The surface this antibody Fv covers is a largely helical face of a Cro/Cl family transcriptional regulator from Comamonadaceae, where charged side chains lie among small residues and the exposed backbone of short loops.

Target sequence: MKHAAFAKRASTEAGGPTALARALGKSPSEISQWISGRRPIPAACAASLEKLTSVTRQDLFPDQYTQIWPELAQPSTPGKEVGND

Starting design: VH: QVQLVQSGAEVKKPGASVKVSCKASGYTFTNEPIHWVRQAPGQGLEWMGTILKIGSFKNYAQKFQGRVSMTRDTSTSTVYMELSSLRYEDTAVYYCARLGSYSRSDSRNHYNITEAYWGQGTLVTVSS VL: QSVLTQPASVSGSPGQSITISCTGTSSDVLRDDAVSWYQQHPGKAPKLMIYEDSERPSGVSSRFSGSKSGNTASLTISGLQAEDEADYYCFSDAGNSNLVFGGGTKLTVL

Here is the predicted structure of the unmutated complex.
């Protein structure tokens, strides 16, 4: 359910599902399955989505992302956001 | 907040090219996917294409294939749209925009984009 | 012509409700695609009113609601006000990977 909304967002950003599939090296059928909610976005695809689109690994796996990607458990780097307060 | 600031109005002759810039400014996510949309006087909105976070990934509307080029300079958070072989019907306001990227208000969204953002528009006039 | 068909104009009186339709030209257009709705006042950039078929961005009045059934999306504006007079565009996938705006609907508040 949540992944379908993120897949739709990524698809719109790429210019449609076929364009997203090309950018990710996936088939349009795989993207269609994500968009319809028939299948979740695999964790293996999350980094590529984050590299290309606004959808992040944390968006897709909010409860597990630091377990899947331990390097993301580090504190935020200062200077990316004005006044982390 | 994020702002998209576009270059100024241009007057071009038929057959020339125009290059419109769109600079993202604001906080932390200024190199995001950008769409280009144009609007001829008195007409509707027309999607031209998109460029993803990595500038080599672009998708152009079929109508503009061969005439449009979109590029990104991540060091300046700027996207460019170049339209070549200009015709009189290319007279329009050209917008850059973030479409389909927004934060949810329900706090489950960890991405701080609250709505679509549009540049102020750039009028390109094609005239002899 | 756009593969998303909107009526050219609609009108309503203050306080009334109106619905603007956006229909894909084939049964596959819009069915599985996210639809957004944009409002545009003269001389201004468009403003997002509805995304993902029915979601409202922060700051958009609850008088605006969106829905989608099959290949038809609908924008409903209740409690019409004079400032709602604008052009309204749907936006979605046109099939074959191009995004497209509908032709636009001019809303007149009488």
């Amino acid at each position: 359910m949540k992944h379908a909304a993120f897949a739709k967002r990524a698809s719109t950003e790429a210019g449609g599902p076929t364009a997203l599939a090309r950018a990710l090296g996936k088939s349009p059928s795989e993207i269609s399955q994500w968009i319809s909610g028939r299948r979740p976005i695999p964790a293996a695809c999350a980094a590529s989505l984050e590299k290309l689109t606004s959808v992040t690994r944390q968006d897709l796996f909010p409860d597990q992302y630091t377990q899947i990607w331990p390097e993301l458990a580090q504190p935020s780097t200062p200077g990316k956001e004005v006044g982390n307060d | 907040q994020v702002q998209l600031v576009q270059s100024g109005a241009e007057v071009k002759k038929p057959g020339a090219s125009v290059k419109v810039s769109c600079k993202a400014s604001g906080y932390t996510f200024t190199n995001e996917p950008i769409h280009w949309v144009r609007q001829a006087p008195g007409q509707g909105l027309e999607w031209m294409g998109t460029i993803l976070k990595i500038g080599s990934f672009k998708n152009y509307a079929q109508k503009f294939q061969g005439r449009v080029s979109m590029t990104r300079d991540t060091s300046t958070s700027t996207v460019y749209m170049e339209l070549s072989s200009l015709r009189y019907e290319d007279t329009a306001v050209y917008y850059c925009a973030r479409l389909g990227s927004y934060s949810r208000s329900d706090s489950r969204n960890h991405y701080n984009i609250t709505e679509a953002y549009w540049g102020q528009g750039t009028l390109v006039t094609v005239s002899s | 012509q756009s593969v998303l068909t909107q009526p050219a104009s609609v009108s309503g009186s203050p306080g009334q409700s109106i619905t603007i339709s956006c229909t894909g030209t084939s049964s596959d257009v819009l069915r599985d695609d996210a639809v957004s709705w944009y409002q545009q006042h003269p001389g201004k950039a468009p403003k997002l009113m509805i995304y993902e078929d029915s979601e409202r961005p922060s700051g958009v009045s609850s008088r605006f609601s969106g829905s989608k059934s099959g290949n038809t999306a609908s924008l409903t504006i209740s409690g019409l006000q004079a400032e709602d007079e604008a052009d309204y565009y749907c936006f979605s996938d046109a099939g074959n990977s191009n995004l497209v705006f509908g032709g636009g609907t001019k809303l007149t508040v009488l």

All structures and outcomes here are computed by a structural model, so they are plausible but untested. H: and L: mark the binder's heavy and light chains, and unprefixed residues belong to the target. Numbering is sequential along each chain. At the start, CDR-H1 and CDR-H2 cover E13, A14 and the stretch from E50 to T53, while the light chain meets K8, T12 and G15. Each variant is compared with the parent sequence, the best design so far.

In H:N59->R/L:S97->Q, the original asparagine hydrogen-bonds to the G15 backbone and rests against A19, while the serine grazes G15, G16, T18 and A19. Against the parent sequence, the pair likely loses heavily on binding. The model cannot place this binder with confidence. Two longer side chains may crowd the same shallow patch, though their effects cannot be separated.

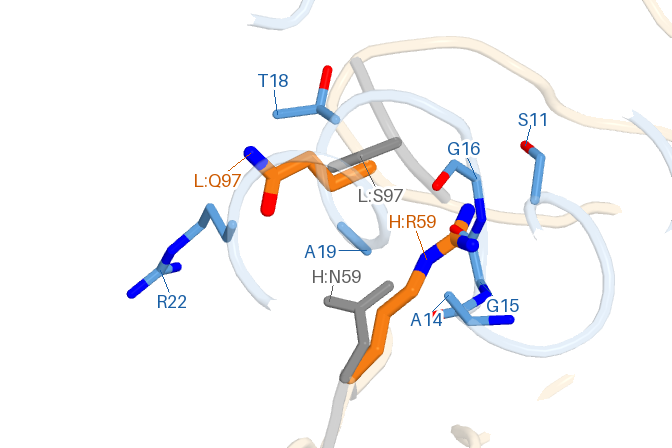
H:N59->R/L:S97->Q overlaid on the parent pose near G15, G16, T18, A19 and R22, with old side chains gray, new ones orange and target residues blue. Here and below, any dashes link polar atoms that lie close in one sampled model; the text goes by what most predictions agree on, which may be fewer bonds.

L:N96->S shortens a CDR-L3 residue that has no lasting contact with the target. From what the model says, it likely enhances binding. The serine makes no contact either, but H:N59 gains a hydrogen bond to R22 and L:D93 settles against P17, suggesting an indirect effect through loop shape. The substitution is carried forward.

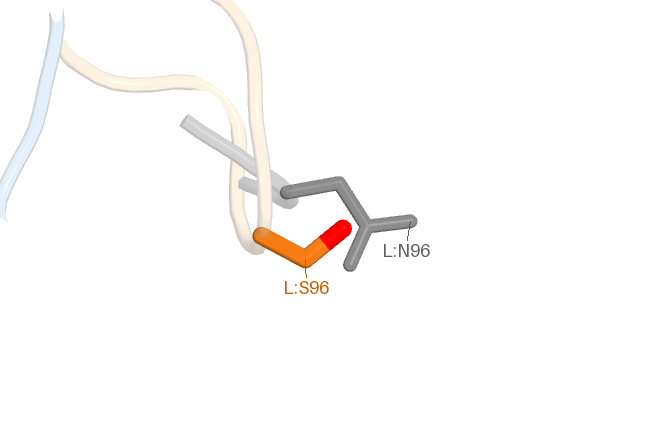
L:N96->S, with no target residue close enough to draw.

L:A94->I enlarges another CDR-L3 residue that stays off the target. In this variant, the binder's predicted hold is weaker. The isoleucine finds no partner and the binder moves, with L:D93 now hydrogen-bonding to S11. The branched side chain may disturb the loop's packing.

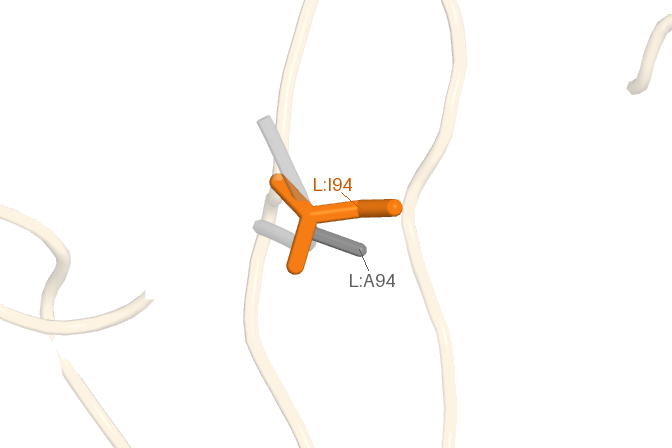
L:A94->I, with no target residue in drawing range.

H:S103->D adds a negative charge in CDR-H3, where the serine has no regular partner on the target. Against the parent sequence, it likely wins on binding. The aspartate has no partner either, so contacts do not explain the gain. It joins the parent sequence.

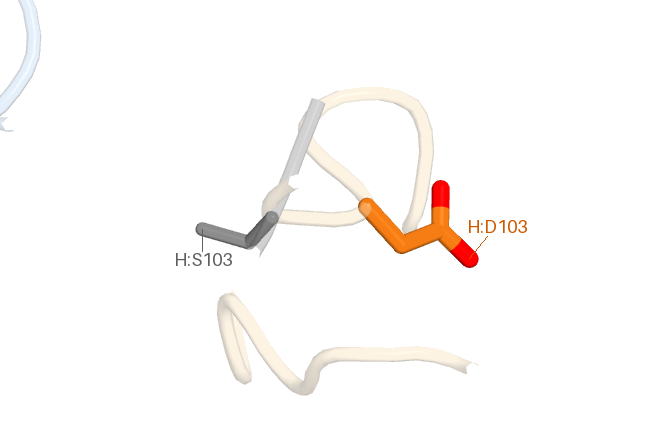
H:S103->D, the old binder overlaid on the new pose, with no target residue nearby.

L:A34->P replaces a CDR-L1 alanine that lies against K8. According to the model, it likely diminishes binding. Proline keeps that contact, so the cost may come from its constrained backbone and missing amide hydrogen.

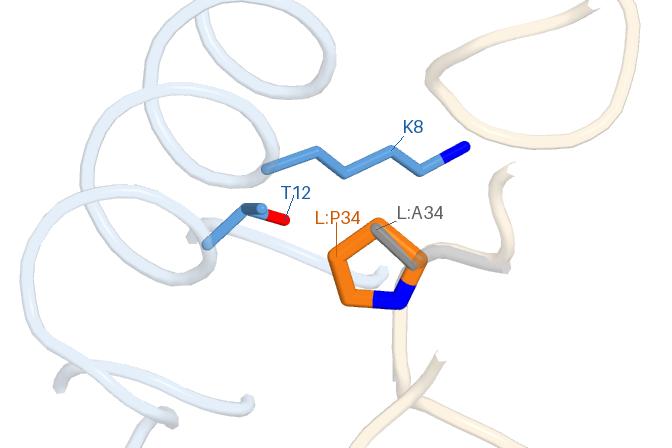
L:A34->P beside K8 and T12.

H:S101->G/H:H110->Y alters two CDR-H3 residues, neither in steady contact in the current parent. In this variant, the binder's modelled hold on the target is stronger. The glycine touches nothing, but H:Y110 leans on Q58 and hydrogen-bonds to it, and H:Y111 gains contact with P62. Tyrosine's longer reach and hydroxyl plausibly suit the glutamine, although the glycine may also help by freeing the loop. Both substitutions are kept.

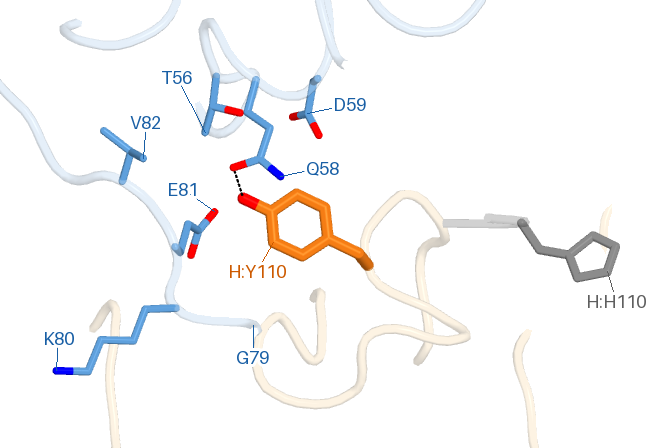
H:H110->Y, the old binder overlaid on the new pose, near T56, Q58 and D59.

In H:P33->Y/H:Y102->Q, the CDR-H1 proline sits against E13 and T53, and the CDR-H3 tyrosine lies along R9 and hydrogen-bonds to it. Against the parent sequence, the pair likely loses by a wide margin. The binder adopts a different pose, with H:Y33 on E13 and A14, and H:Q102 touching R9 without the hydrogen bond. Added bulk at the center, the loss of a ring beside the arginine, or both could be responsible.

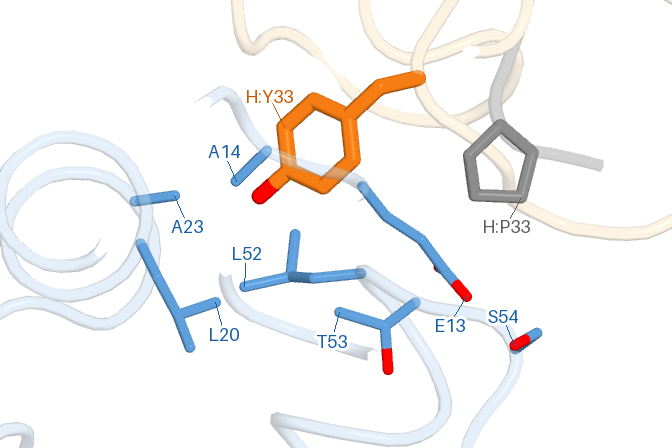
H:P33->Y among E13, A14, L52 and T53.

L:N98->G removes a CDR-L3 side chain that only brushes G15. From what the model says, it likely diminishes binding sharply. The glycine makes no lasting contact and the binder slides. H:H35 trades its packing against E13 for a bond to that residue's backbone, H:W47 leaves G15, H:T50 loses its bond to E13, and H:E32 comes near the like-charged E13. The asparagine may brace the loop that helps seat the binder.

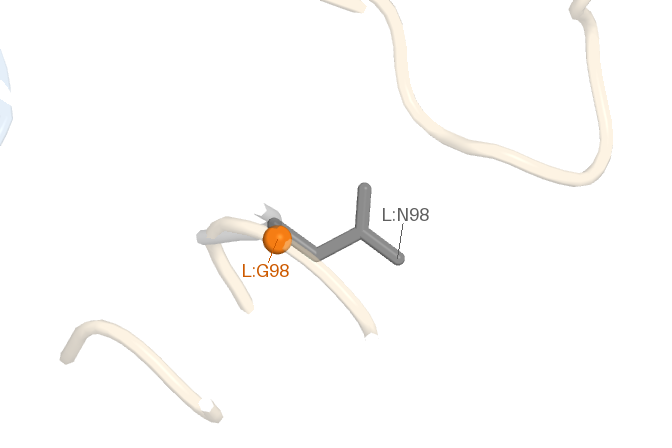
L:N98->G, the old binder overlaid on the new pose, with no target residue nearby.

H:S105->H enlarges a CDR-H3 serine that is clear of the target. The binder's predicted hold is weaker in this variant. Histidine adds no contact, while H:Y102 loses its hydrogen bond to R9 and H:Y110 lets go of Q58. The larger side chain probably reshapes the loop.

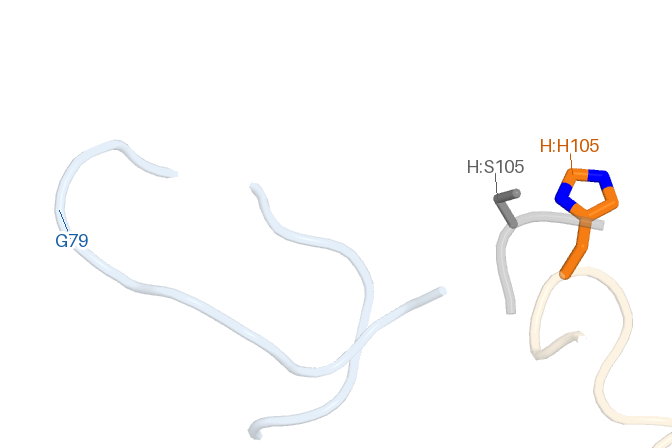
H:S105->H near G79.

In H:R104->N/L:S97->V, the arginine forms a salt bridge with D59 and a hydrogen bond to the S54 backbone, while the serine skims the patch from G15 to A19. Against the parent sequence, the pair likely loses badly on binding. The short, neutral asparagine reaches neither partner, and valine only grazes G15. The hydrogen bonds from H:Y102 and H:Y111 to R9 also go, as does the P62 contact. Losing the salt bridge is a plausible cause, but valine may contribute.

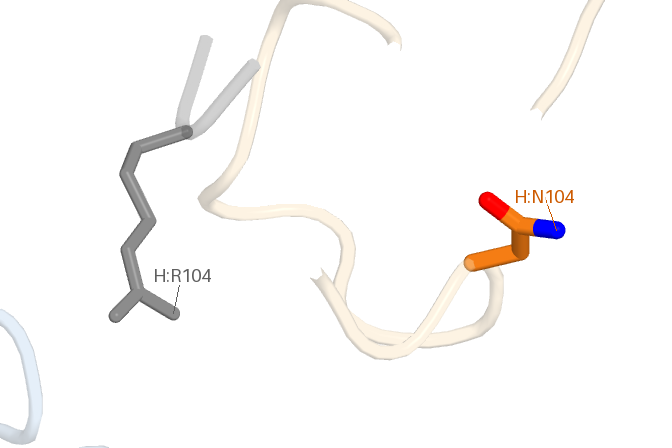
H:R104->N, the old binder overlaid on the new pose, with no target residue drawn.

H:N112->G strips the side chain from a CDR-H3 residue in glancing contact with R9. The model suggests that it diminishes binding. Glycine still brushes R9, but the H:Y102 hydrogen bond to that arginine disappears, perhaps because the loop becomes more flexible.

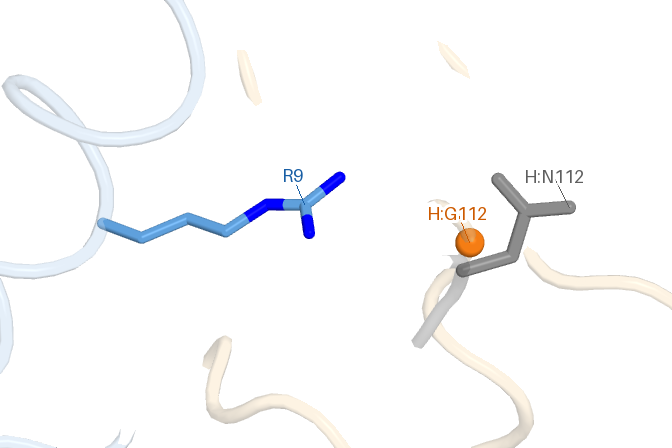
H:N112->G beside R9.

H:E32->V/L:D32->N removes two negative charges. The glutamate lightly touches S54, and the aspartate K8, I35 and S36. In this variant, the binder's modelled hold is much weaker. Valine has no partner, asparagine keeps only a faint contact with I35, and the binder moves, separating H:L52 from E13 and H:Y111 from F6 and the R9 backbone. Weaker attraction to K8 may play a part, though neither substitution is tested alone.

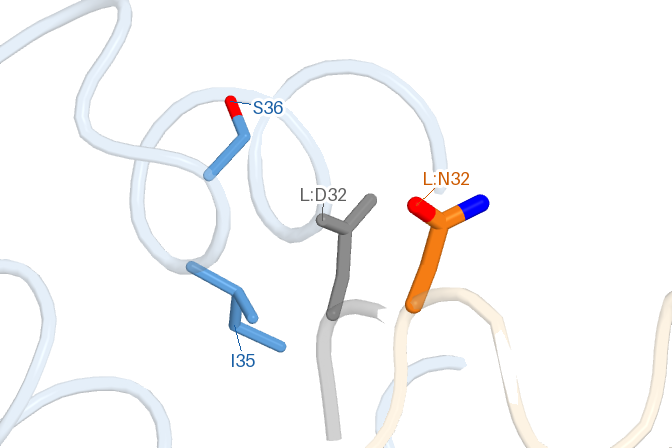
L:D32->N near I35 and S36.

H:F29->K replaces a CDR-H1 phenylalanine that does not engage the target. Against the parent sequence, it likely loses on binding. Lysine stays unengaged, while H:N59 loses its bond to R22 and H:Y111 leaves P62. This phenylalanine usually anchors CDR-H1 in the antibody core, a role that a charged residue would probably fill poorly.

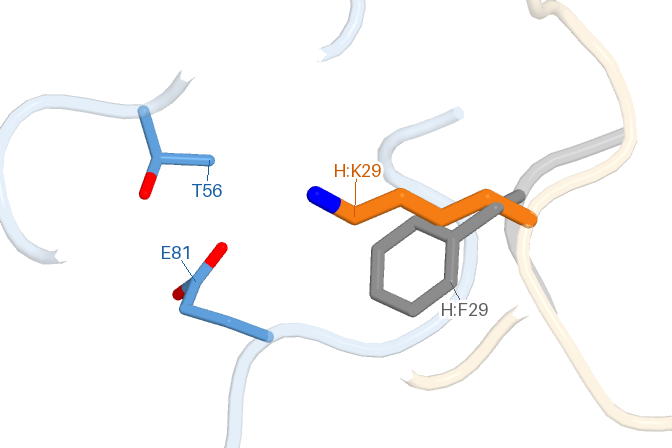
H:F29->K, with T56 and E81 drawn.

H:H35->L changes the CDR-H1 histidine that rests against E13. From what the model says, it likely diminishes binding greatly. Leucine makes no steady contact, H:T50 releases E13 and A14, and H:Y102 loses its bond to R9. New contacts from H:L99 to T12 and E13, and from the H:G100 backbone to R9, do not make up for this. A polar ring may suit the glutamate's surroundings better than a hydrocarbon does.

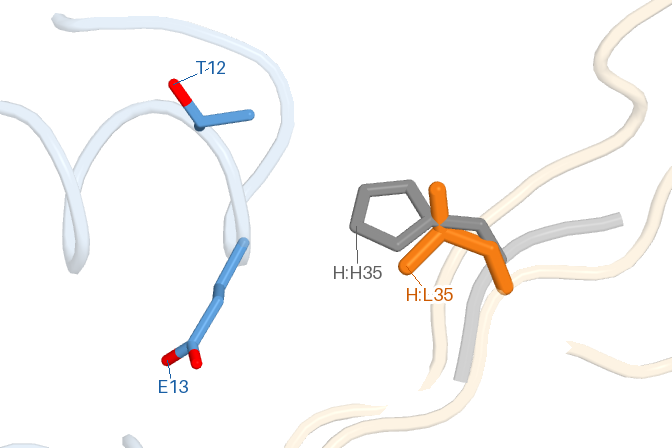
H:H35->L beside T12 and E13.

In H:L52->F/H:S105->I, the CDR-H2 leucine nestles against the target's E13, A14 and L52, and the serine has no partner. The binder's predicted hold is weaker in this variant. Phenylalanine gives up E13 and reaches A23, while isoleucine touches nothing. The binder shifts, gaining a bond from H:N31 to the E50 backbone but losing the packing of H:P33 against T53, H:H35 against E13 and H:W47 against G15. The ring may be too large, but another substitution at H:S105 already costs predicted binding by itself.

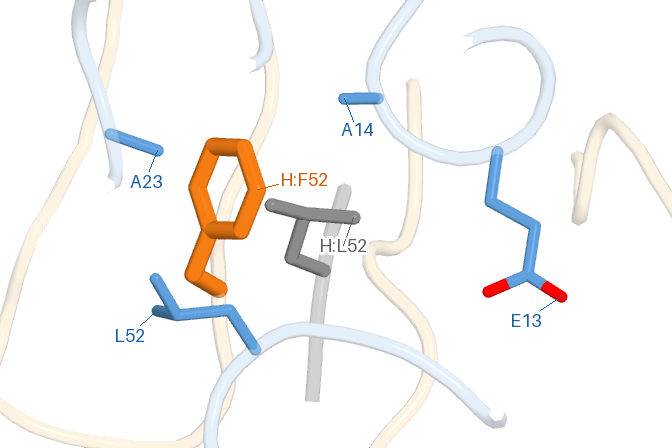
H:L52->F among the target's E13, A14, A23 and L52.

H:S105->Q puts a long, polar side chain in place of that same noncontacting serine. Against the parent sequence, it likely loses on binding. Glutamine finds no partner, and although H:R98 gains a salt bridge with E13, H:Y110 leaves Q58 and H:Y111 leaves F6. Histidine, isoleucine and glutamine all exceed serine in size, which suggests that the loop prefers a small residue here.

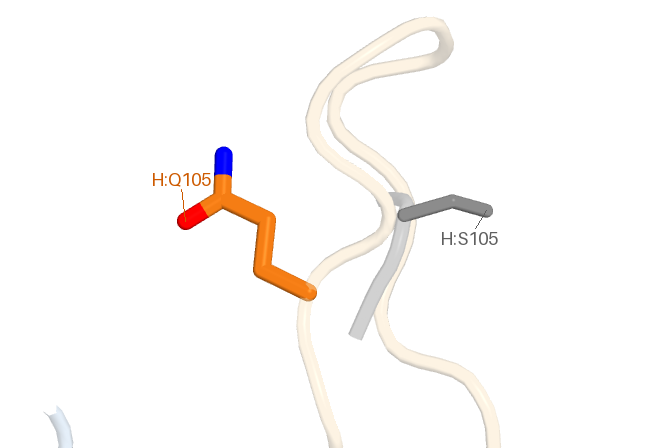
H:S105->Q, the old binder overlaid on the new pose, with no target residue nearby.

H:H35->Y swaps the histidine against E13 for a larger aromatic residue. According to the model, it likely diminishes binding severely. No reliable placement of the binder emerges. Taken with the leucine variant, this suggests that the site depends on both the size and the polarity of histidine.

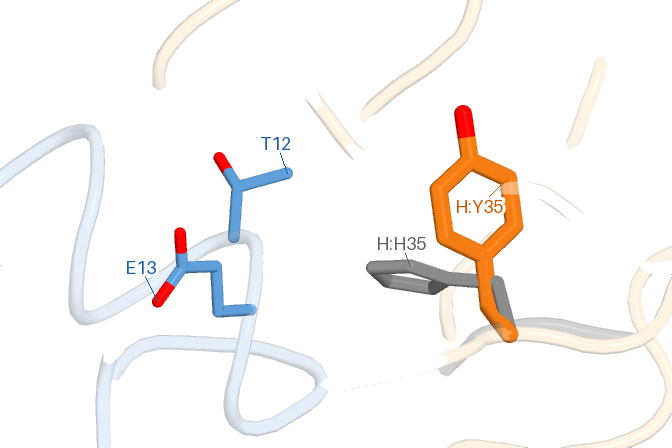
H:H35->Y beside T12 and E13.

L:S97->D gives a charge to the serine that skims G15, G16, T18 and A19. In this variant, the binder's predicted hold is essentially unchanged. Aspartate fits against G16, T18 and A19 and hydrogen-bonds to the backbone of T18 and A19, as suits an acidic group at the start of a helix. However, H:N59 loses its bond to R22, which may cancel the gain. The parent sequence keeps its serine.

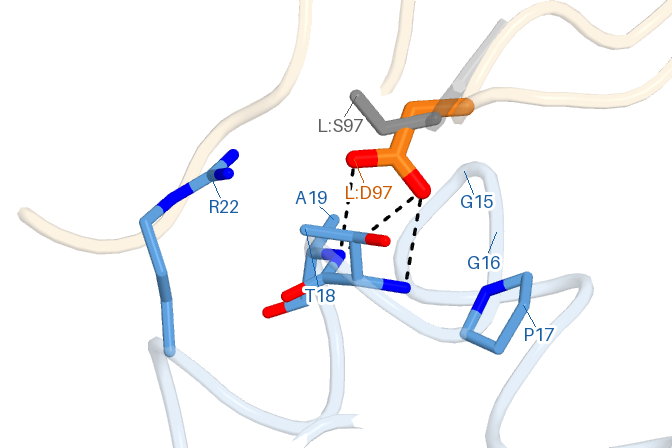
L:S97->D near G16, T18, A19 and R22.

The best design overall carries L:N96->S/H:S103->D/H:S101->G/H:H110->Y. It is predicted to bind far better than the starting design, and its interface is modelled with confidence.

Final design: VH: QVQLVQSGAEVKKPGASVKVSCKASGYTFTNEPIHWVRQAPGQGLEWMGTILKIGSFKNYAQKFQGRVSMTRDTSTSTVYMELSSLRYEDTAVYYCARLGGYDRSDSRNYYNITEAYWGQGTLVTVSS VL: QSVLTQPASVSGSPGQSITISCTGTSSDVLRDDAVSWYQQHPGKAPKLMIYEDSERPSGVSSRFSGSKSGNTASLTISGLQAEDEADYYCFSDAGSSNLVFGGGTKLTVL

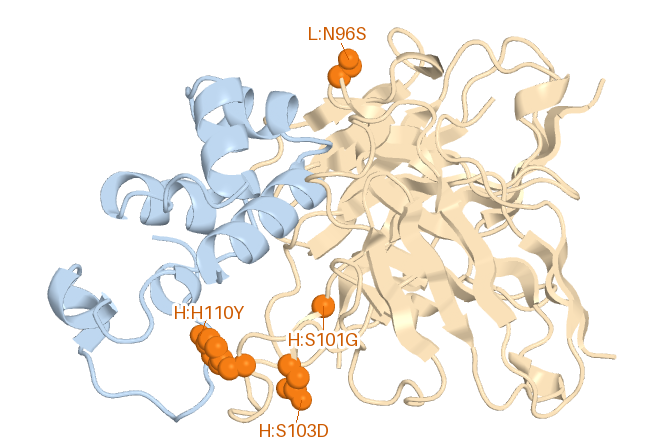
The final complex, with the target pale blue, the binder pale orange and the side chains that differ from the start as orange spheres.

The predictions favor a close fit over the target's T12 to G15, with compact H:P33, the polar ring of H:H35, and H:W47 and L:L99 alongside. Short polar side chains at H:T50 and H:N59 bond to exposed backbone there, and H:N59 also reaches R22. Hydrophobic H:L52, H:I54 and H:F57 cover the target's L52 and its neighbors, while H:K53 bonds to the backbone from E50 to T53.

Around this center, the modelled interface favors tyrosines at H:Y102 for R9, H:Y110 for Q58 and H:Y111 for F6 and P62. It also pairs opposite charges, H:R104 with D59 and L:E52 with R9, though L:K68 remains near the like-charged K8. Several of these preferences rest on contacts or paired substitutions alone.

Away from direct contact, the predictions favor serine at L:96 and H:105, aspartate at H:103 and the anchoring phenylalanine at H:29. They argue against leucine or tyrosine at H:35, added bulk at H:105 or L:94, proline at L:34, and glycine at L:98 or H:112. On this target, a residue with little contact of its own can still matter to predicted binding, probably by holding its neighbors in place.